# Reading the interface of a minibinder for an anti-sigma factor antagonist

The target is an anti-sigma factor antagonist, a type of bacterial protein that helps regulate transcription. Its site is mostly helical, with leucine, isoleucine and valine side chains lying among polar and charged ones.

Target sequence: MATEQTWHWHVDVGADRRVLALSGEIDMSGADRLDDLLHETVAQAGTVEIDLAGLTFIDSTVLSILVGAHHHAVDRGVDLTLLNATGQVRRILDLTGIMQLFGRVADPPPTAV

Starting minibinder, 75 residues: SAEERIAKFNKLLQEMDDHVNANGPQAKYDEILAKIQAALLFLMKDETVSIKALAELLGRLVKVLIKAFRKRAQQ

In silico complex, binder last:
Amino acid sequence: MATEQTWHWHVDVGADRRVLALSGEIDMSGADRLDDLLHETVAQAGTVEIDLAGLTFIDSTVLSILVGAHHHAVDRGVDLTLLNATGQVRRILDLTGIMQLFGRVADPPPTAV
Amino acid sequence: SAEERIAKFNKLLQEMDDHVNANGPQAKYDEILAKIQAALLFLMKDETVSIKALAELLGRLVKVLIKAFRKRAQQ
Repeated sequence: MATEQTWHWHVDVGADRRVLALSGEIDMSGADRLDDLLHETVAQAGTVEIDLAGLTFIDSTVLSILVGAHHHAVDRGVDLTLLNATGQVRRILDLTGIMQLFGRVADPPPTAV
Repeated sequence: SAEERIAKFNKLLQEMDDHVNANGPQAKYDEILAKIQAALLFLMKDETVSIKALAELLGRLVKVLIKAFRKRAQQ
């Protein structure tokens, strides 16, 4: 069986911190895998960061999985944040309000004068 | 209720889509978008709204947002 994977992931492990880097194009089958992966990663650290730099496209199924992961992280007391979204992915996350949901609270305050 | 918030979201989305199709002014687009974002935020925080339901709502919004992006890019 040939591998038909259209996306890849990598986890950087630190002290009580995991960074999940995503790349490629996540289709419907990859979305189910991503959901499982997020649940596993949130179980392993108090701080989890999702690095979106490798994504140039994000669909509504992946967006909804990110929302579900936020709820799961809140229930477990895990600090889950989104990093490095650019281009159309960032614009969609901003315009849908998902960046706001994920607690732009982790961003530095703009009024540090 | 979730049902009422979904209905409000859908009405706002229809208003946005009509506005985009009519090439209406940016200020009105921004106004409707802010209302959509507020309605959606409540829905995203509501644990009674299923992931499938959210994906459907987000899909409709993203479709309208992409249409708006394309129209502005043609200017």

The binder meets the site through its second and third helices and the loop between them. All structures and outcomes here are computed predictions, and none comes from an experiment. Each mutant is built on the baseline, meaning the best design so far, and compared with it. Swaps are always in the binder.

## 1. L40→D

L40, on the binder's second helix, rests against target T96. With aspartate in its place, the mutant is disfavored by the calculation. No reliable pose emerges, but a likely cost is moving a charge out of water and into a spot that suits leucine.

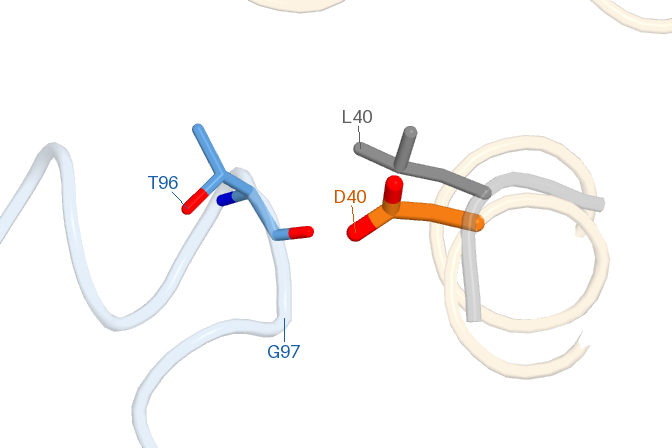
L40→D overlaid on the baseline pose near target T96 and G97, with the old side chain gray, the new one orange and target residues blue. Throughout, dashed lines are the polar contacts of just the one model drawn; the text follows the consensus of the predictions, so the two can differ.

## 2. Q37→E and L65→V

Binder Q37 and L65 both touch target L95, and Q37 also hydrogen-bonds to its backbone. This mutant underperforms in silico, and its placement is uncertain. Glutamate lacks glutamine's hydrogen-bond donor, which may matter, although the valine could also be responsible.

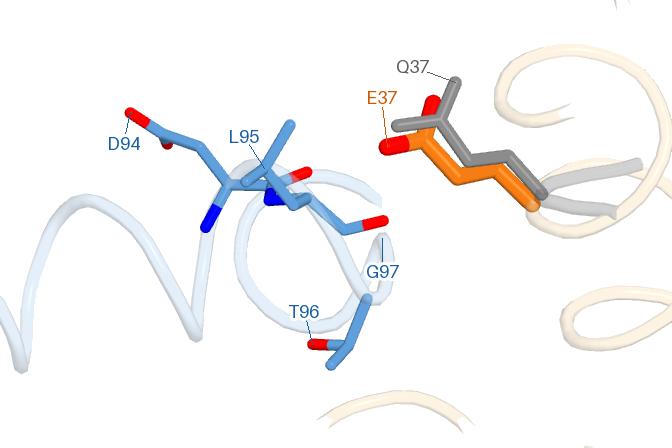
Q37→E overlaid on the baseline pose beside target D94 through G97.

## 3. L58→A

From the third helix, binder L58 reaches target L63, S64, T96 and I98. The alanine mutant is expected to be a weaker binder. There is no dependable model of the complex, but a lone methyl group would probably leave this space underfilled.

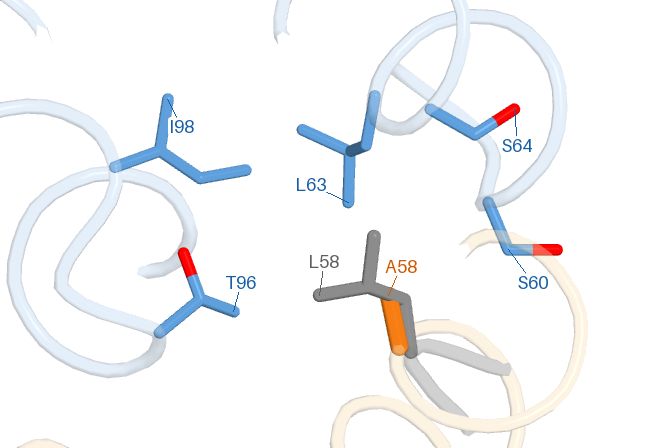
L58→A overlaid on the baseline pose among target L63, S64, T96 and I98.

## 4. L61→H

Binder L61 lies against target T96. The calculation rates histidine about equally, so the baseline keeps leucine. H61 preserves that contact and hydrogen-bonds to the backbone of target L95, while binder Q37 gains a bond to the backbone of target D94. The new bonds may only repay the cost of taking polar groups out of water.

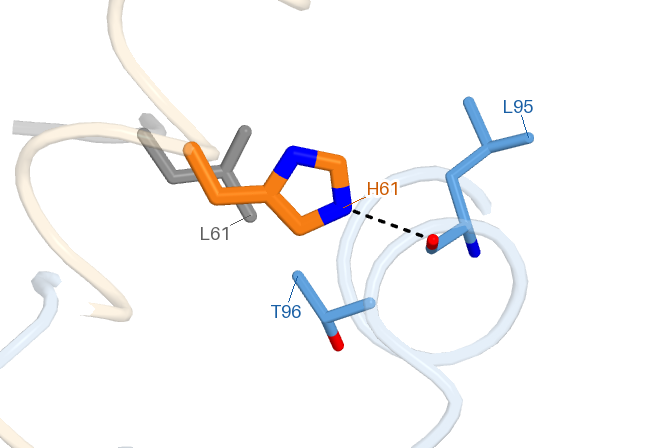
L61→H beside target L95 and T96.

## 5. A55→L

Binder A55 is linked to target S60 by a backbone hydrogen bond. Leucine here is disfavored by the calculation and yields no trustworthy pose. A backbone bond implies a close approach, so there may be little room for a larger side chain.

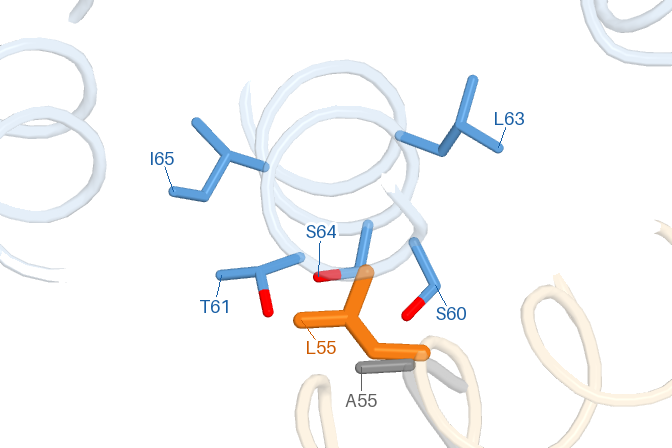
A55→L overlaid on the baseline pose near target S60, T61 and S64.

## 6. E47→K and L54→D

E47, in the binder's loop, sits near the like charge of target D75, while binder L54 touches target V67. Together the swaps underperform in silico, leaving the binding geometry unresolved. Lysine should suit the nearby acid, so placing aspartate against valine is the likelier problem, though neither swap is tested alone.

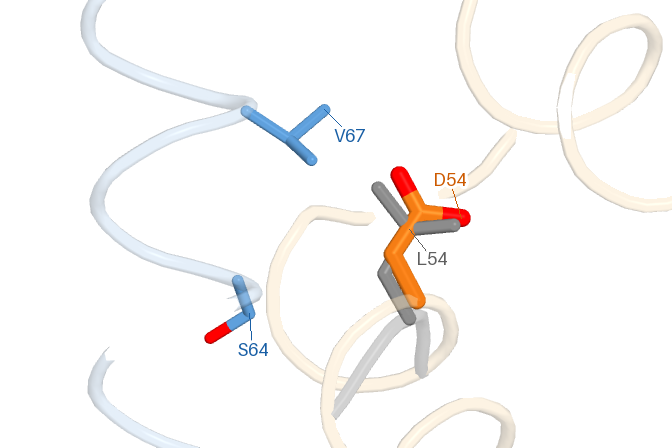
L54→D overlaid on the baseline pose beside target S64 and V67.

## 7. L65→G

Binder L65, on the third helix, leans on target L95. Removing its side chain is strongly favored by the calculation, and this mutant becomes the baseline.

G65 only grazes target L95, and binder Q37 and F69 stop packing against that residue. Elsewhere, binder Q37 gains a hydrogen bond to the backbone of target D94, binder E47 meets target H71, and binder L54 reaches target S64. Glycine usually destabilizes a helix, but losing the leucine may let the binder settle differently. The contacts alone do not explain so large a gain.

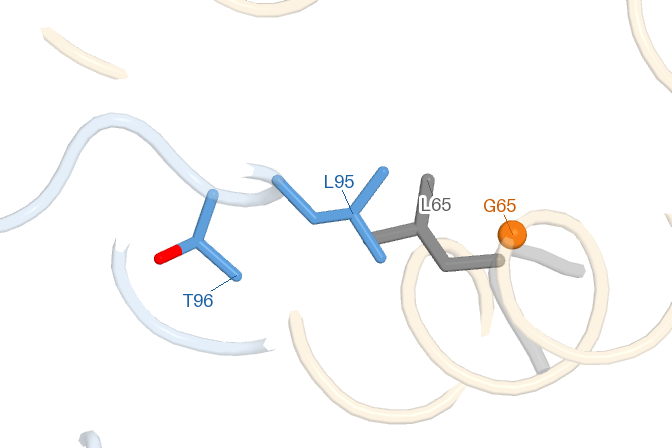
L65→G beside target L95 and T96.

## 8. L54→S and G65→M

Binder L54 now touches target S64 and V67, while binder G65 skims target L95. This mutant is expected to be a much weaker binder, and its pose is unreliable. Serine may give up useful nonpolar contact, methionine may bring back unwelcome bulk, or both.

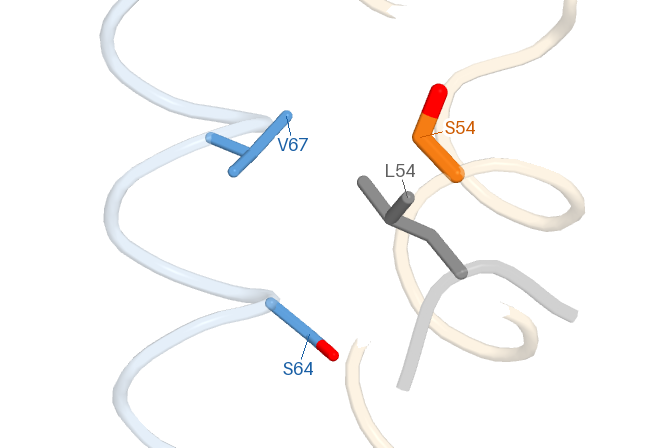
L54→S beside target S64 and V67.

## 9. Q37→I and L58→I

Binder Q37 bonds to the target backbone at D94 and L95, and binder L58 nestles against target L63, S64 and T96. The pair of isoleucines underperforms badly in silico, with no clear placement. Isoleucine cannot make glutamine's side-chain hydrogen bonds, and it branches closer to the backbone than leucine, so either swap could hurt.

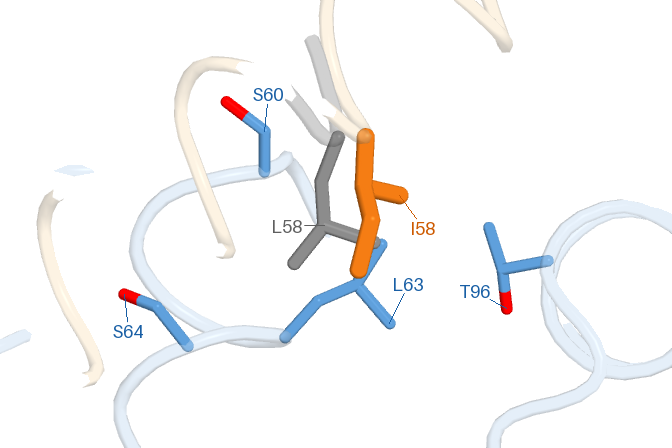
L58→I overlaid on the baseline pose among target S60, L63, S64 and T96.

## 10. E47→L and L58→N

Binder E47 touches target H71 near D75, while binder L58 contacts target L63, S64 and T96. The calculation strongly disfavors this combination.

L47 still meets target H71, but N58 retains only target L63. Binder L54 loses target S64, although binder A55 gains a backbone hydrogen bond to it. The thinner packing around polar N58 seems the likeliest cause, though the swaps are not separated.

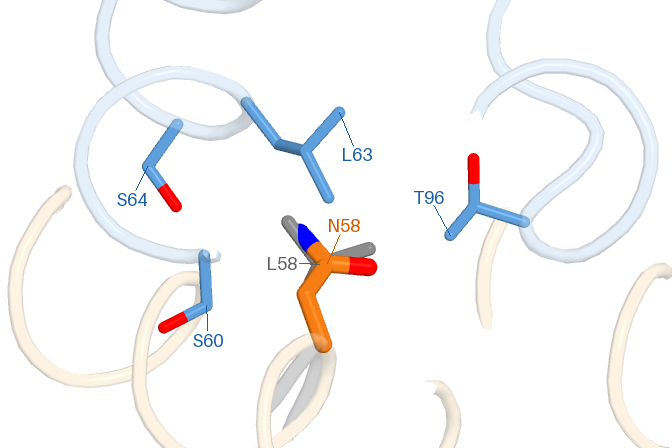
L58→N among target S60, L63, S64 and T96.

## 11. Q37→M and L41→A

On the second helix, binder Q37 bonds to the backbone of target D94 and L95, and binder L41 covers target Q100 and L101. Much weaker binding is expected of this mutant, which cannot be placed with confidence. Methionine presumably forfeits the hydrogen bonds and alanine much of the packing, in unknown shares of the loss.

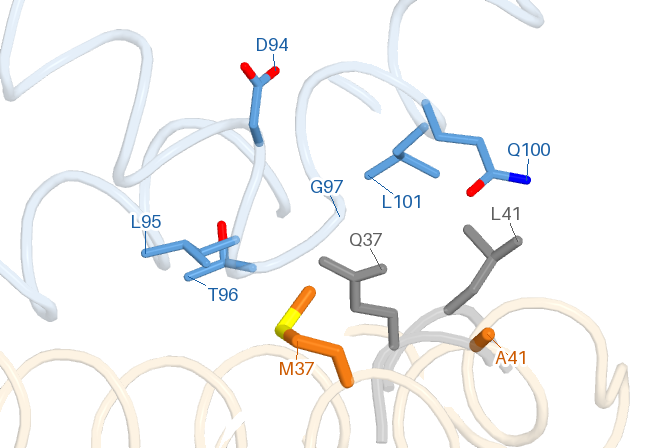
Q37→M and L41→A near target D94, L95, Q100 and L101.

## 12. K45→L and I51→Y

Binder K45 touches target L101, and binder I51 touches target S64. The mutant comes out about level in silico, so neither swap is kept. L45 maintains the L101 contact, while Y51 lies against target I65 and G68 instead. Both positions appear to allow some variety, unless opposing effects cancel.

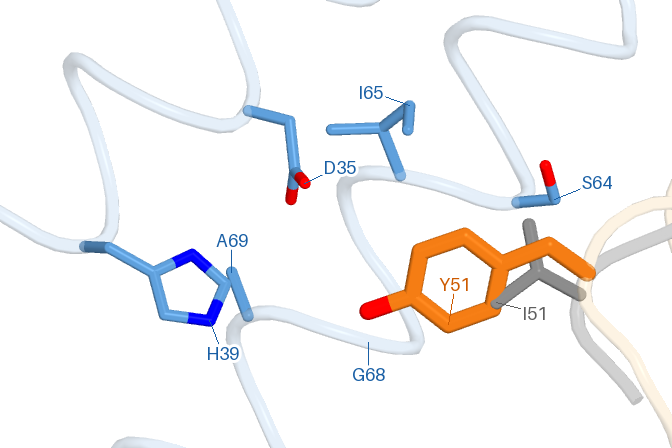
I51→Y near target S64, I65 and G68.

## 13. L33→R and L54→I

Binder L33 rests on target L95, and binder L54 on target S64 and V67. These swaps are disfavored by the calculation. R33 keeps its contact and binder Q37 picks up target G97, but I54 merely brushes its two partners. Leucine's shape may matter at position 54, although the added charge at 33 could also contribute.

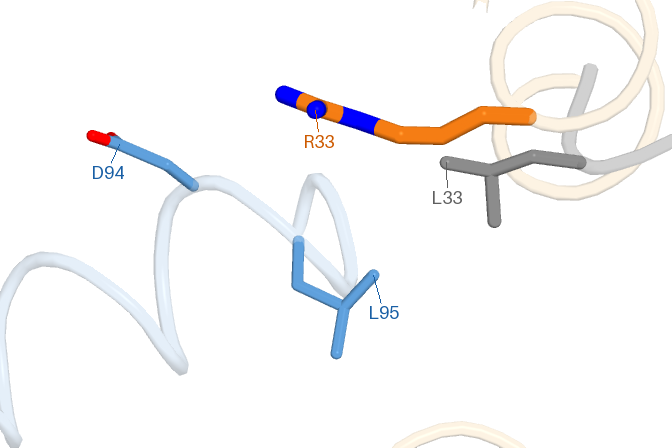
L33→R beside target D94 and L95.

## 14. Q37→F and L58→E

Binder Q37 supplies hydrogen bonds to target D94 and L95, while binder L58 fills the space by target L63, S64 and T96. The mutant underperforms by a wide margin in silico and has no credible pose. Phenylalanine's ring cannot replace those bonds, and glutamate would bring charge into a partly nonpolar patch. Either might account for the drop.

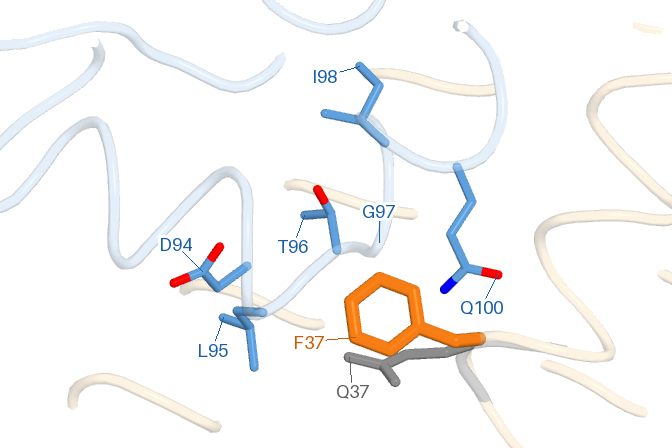
Q37→F overlaid on the baseline pose near target D94 through I98.

## 15. K45→R

Binder K45 lies along target L101. Predicted binding is essentially unchanged with arginine, and lysine stays. R45 makes only glancing contact with target H71, L101 and D107, which suggests that little depends on close packing here.

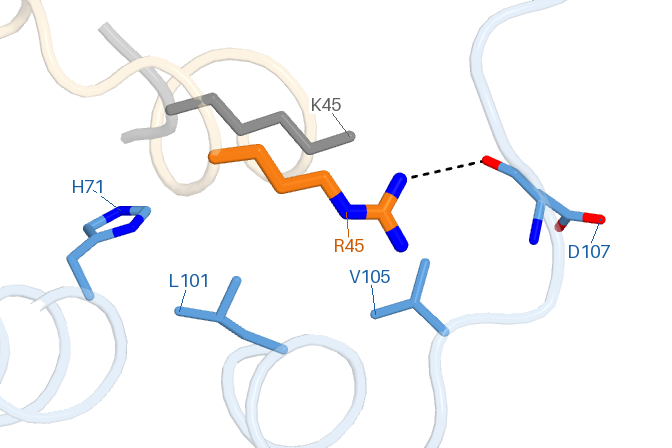
K45→R near target H71, L101 and D107.

## 16. L58→F and G65→D

Binder L58 contacts target L63, S64 and T96, whereas binder G65 hardly reaches target L95. The calculation has no clear preference, and the baseline stands.

F58 keeps leucine's partners and adds target S60, V67 and I98. D65 touches target L95 and forms a salt bridge with target R91. However, binder R72 now sits near that same positive charge, binder F69 loses contact with it, and binder L54 loses target S64. Gains and losses may cancel, a reminder that new contacts need not improve a design.

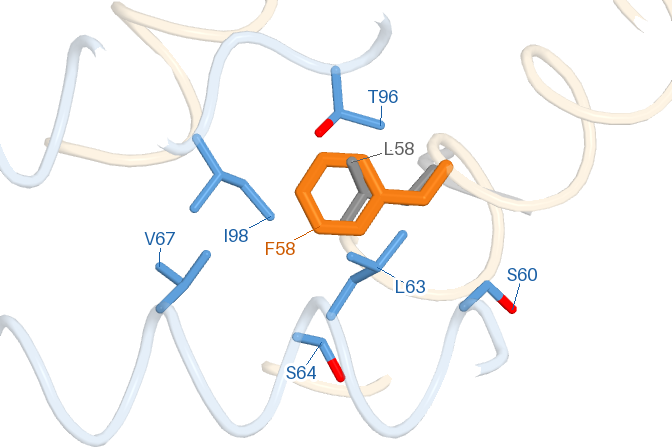
L58→F among target S60, L63, S64, V67, T96 and I98.

## 17. E47→N

Binder E47 lies against target H71, close to the negative charge of target D75. Asparagine performs about the same in silico and is not carried forward. N47 keeps the histidine contact, adds a hydrogen bond to it and removes the like-charge pairing. Apparently these changes alone are worth little.

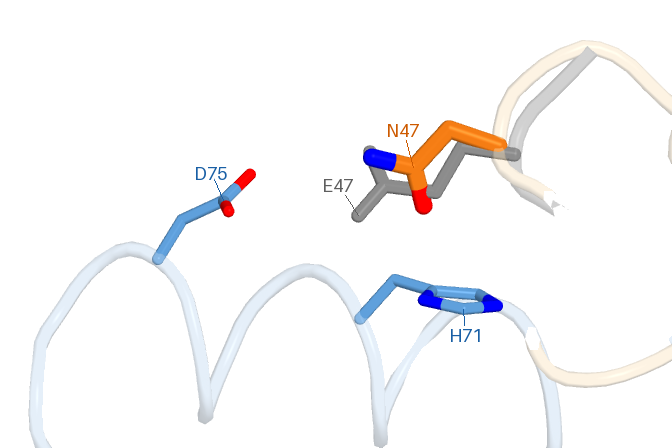
E47→N beside target H71 and D75.

## 18. E47→R and F69→E

Binder E47 sits by target H71 and D75, and binder F69 leans on target R91. This mutant is expected to be a stronger binder, and both swaps enter the baseline.

R47 touches and hydrogen-bonds to target H71 while forming a salt bridge with target D75. E69 forms another with target R91. Matching these charges is the likely benefit, but neither swap can be credited alone.

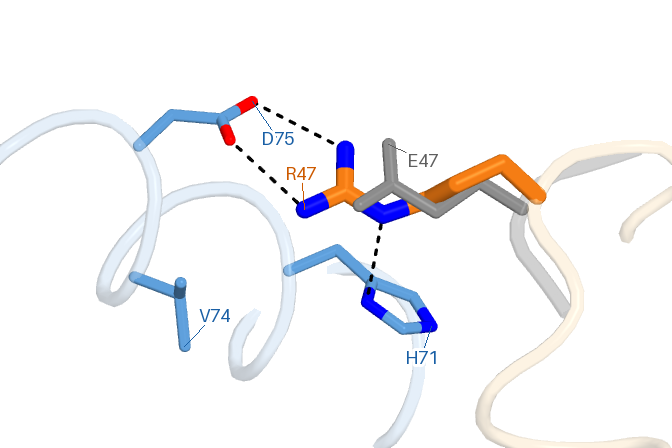
E47→R near target H71, V74 and D75.

## 19. Q37→Y

Binder Q37 hydrogen-bonds to the backbone of target D94 and L95. Tyrosine is heavily disfavored by the calculation, so glutamine stays.

Y37 keeps both bonds and adds contact with target T96 and G97. Yet binder L33 loses target L95, and binder L40 loses target T96. Binder I51 trades packing against target S64 for a backbone hydrogen bond, and binder A55 gains packing against target S60. The large ring probably disturbs its neighbors' fit, so preserving the hydrogen bonds seems insufficient.

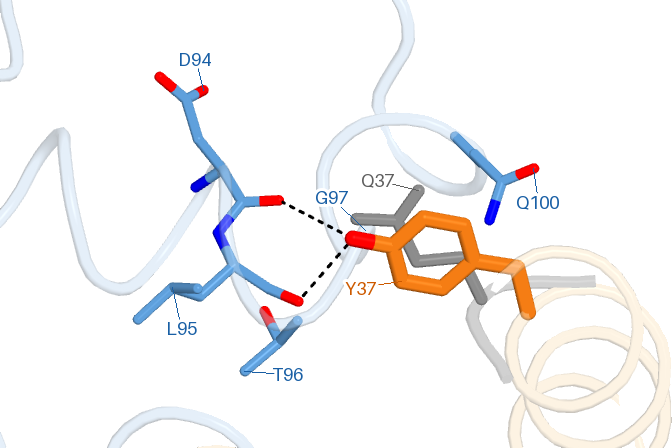
Q37→Y near target D94, L95, T96 and G97.

## The final design

The best design is mutant 18, which carries E47→R, L65→G and F69→E. It is expected to be a much stronger binder than the start, and its interface is predicted with confidence.

Final sequence: SAEERIAKFNKLLQEMDDHVNANGPQAKYDEILAKIQAALLFLMKDRTVSIKALAELLGRLVKVGIKAERKRAQQ

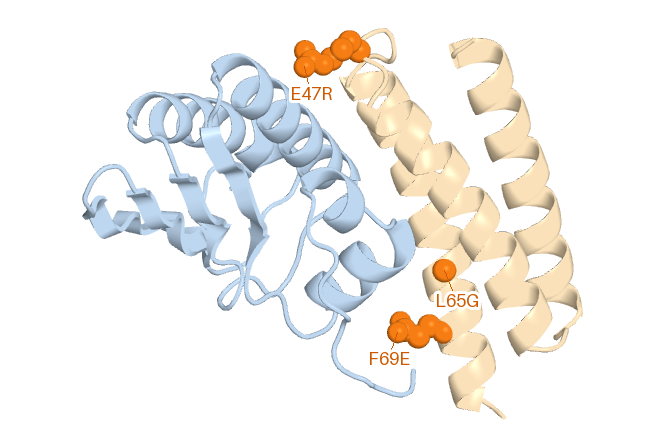
The final complex, with the target pale blue, the binder pale orange and side chains that differ from the start as orange spheres.

## What this target wants from a binder

The predictions favor a largely nonpolar center. Binder L40, L58 and L61 gather around target T96, binder L41 and M44 cover target L101, binder L54 meets target V67, and binder V62 meets target I92. Position 58 appears to need a sizable hydrophobic side chain: alanine underperforms, while phenylalanine is tolerated alongside D65.

Around that center, the calculation prefers glutamine at binder position 37, bonded to the target backbone at D94 and L95. It also prefers alanine to leucine at 55, and strongly prefers glycine to leucine at 65. Binder R47 and E69 are favored as a pair, opposite target D75 and R91. Binder positions 45, 51 and 61 accept the alternatives tried without clear gain.

Single swaps argue against aspartate at 40 and tyrosine at 37, and paired swaps suggest avoiding polar residues at 54 and 58. Even isoleucine at those two positions appears only in disfavored mutants, so the predictions seem to reward a side chain's shape as well as its chemistry.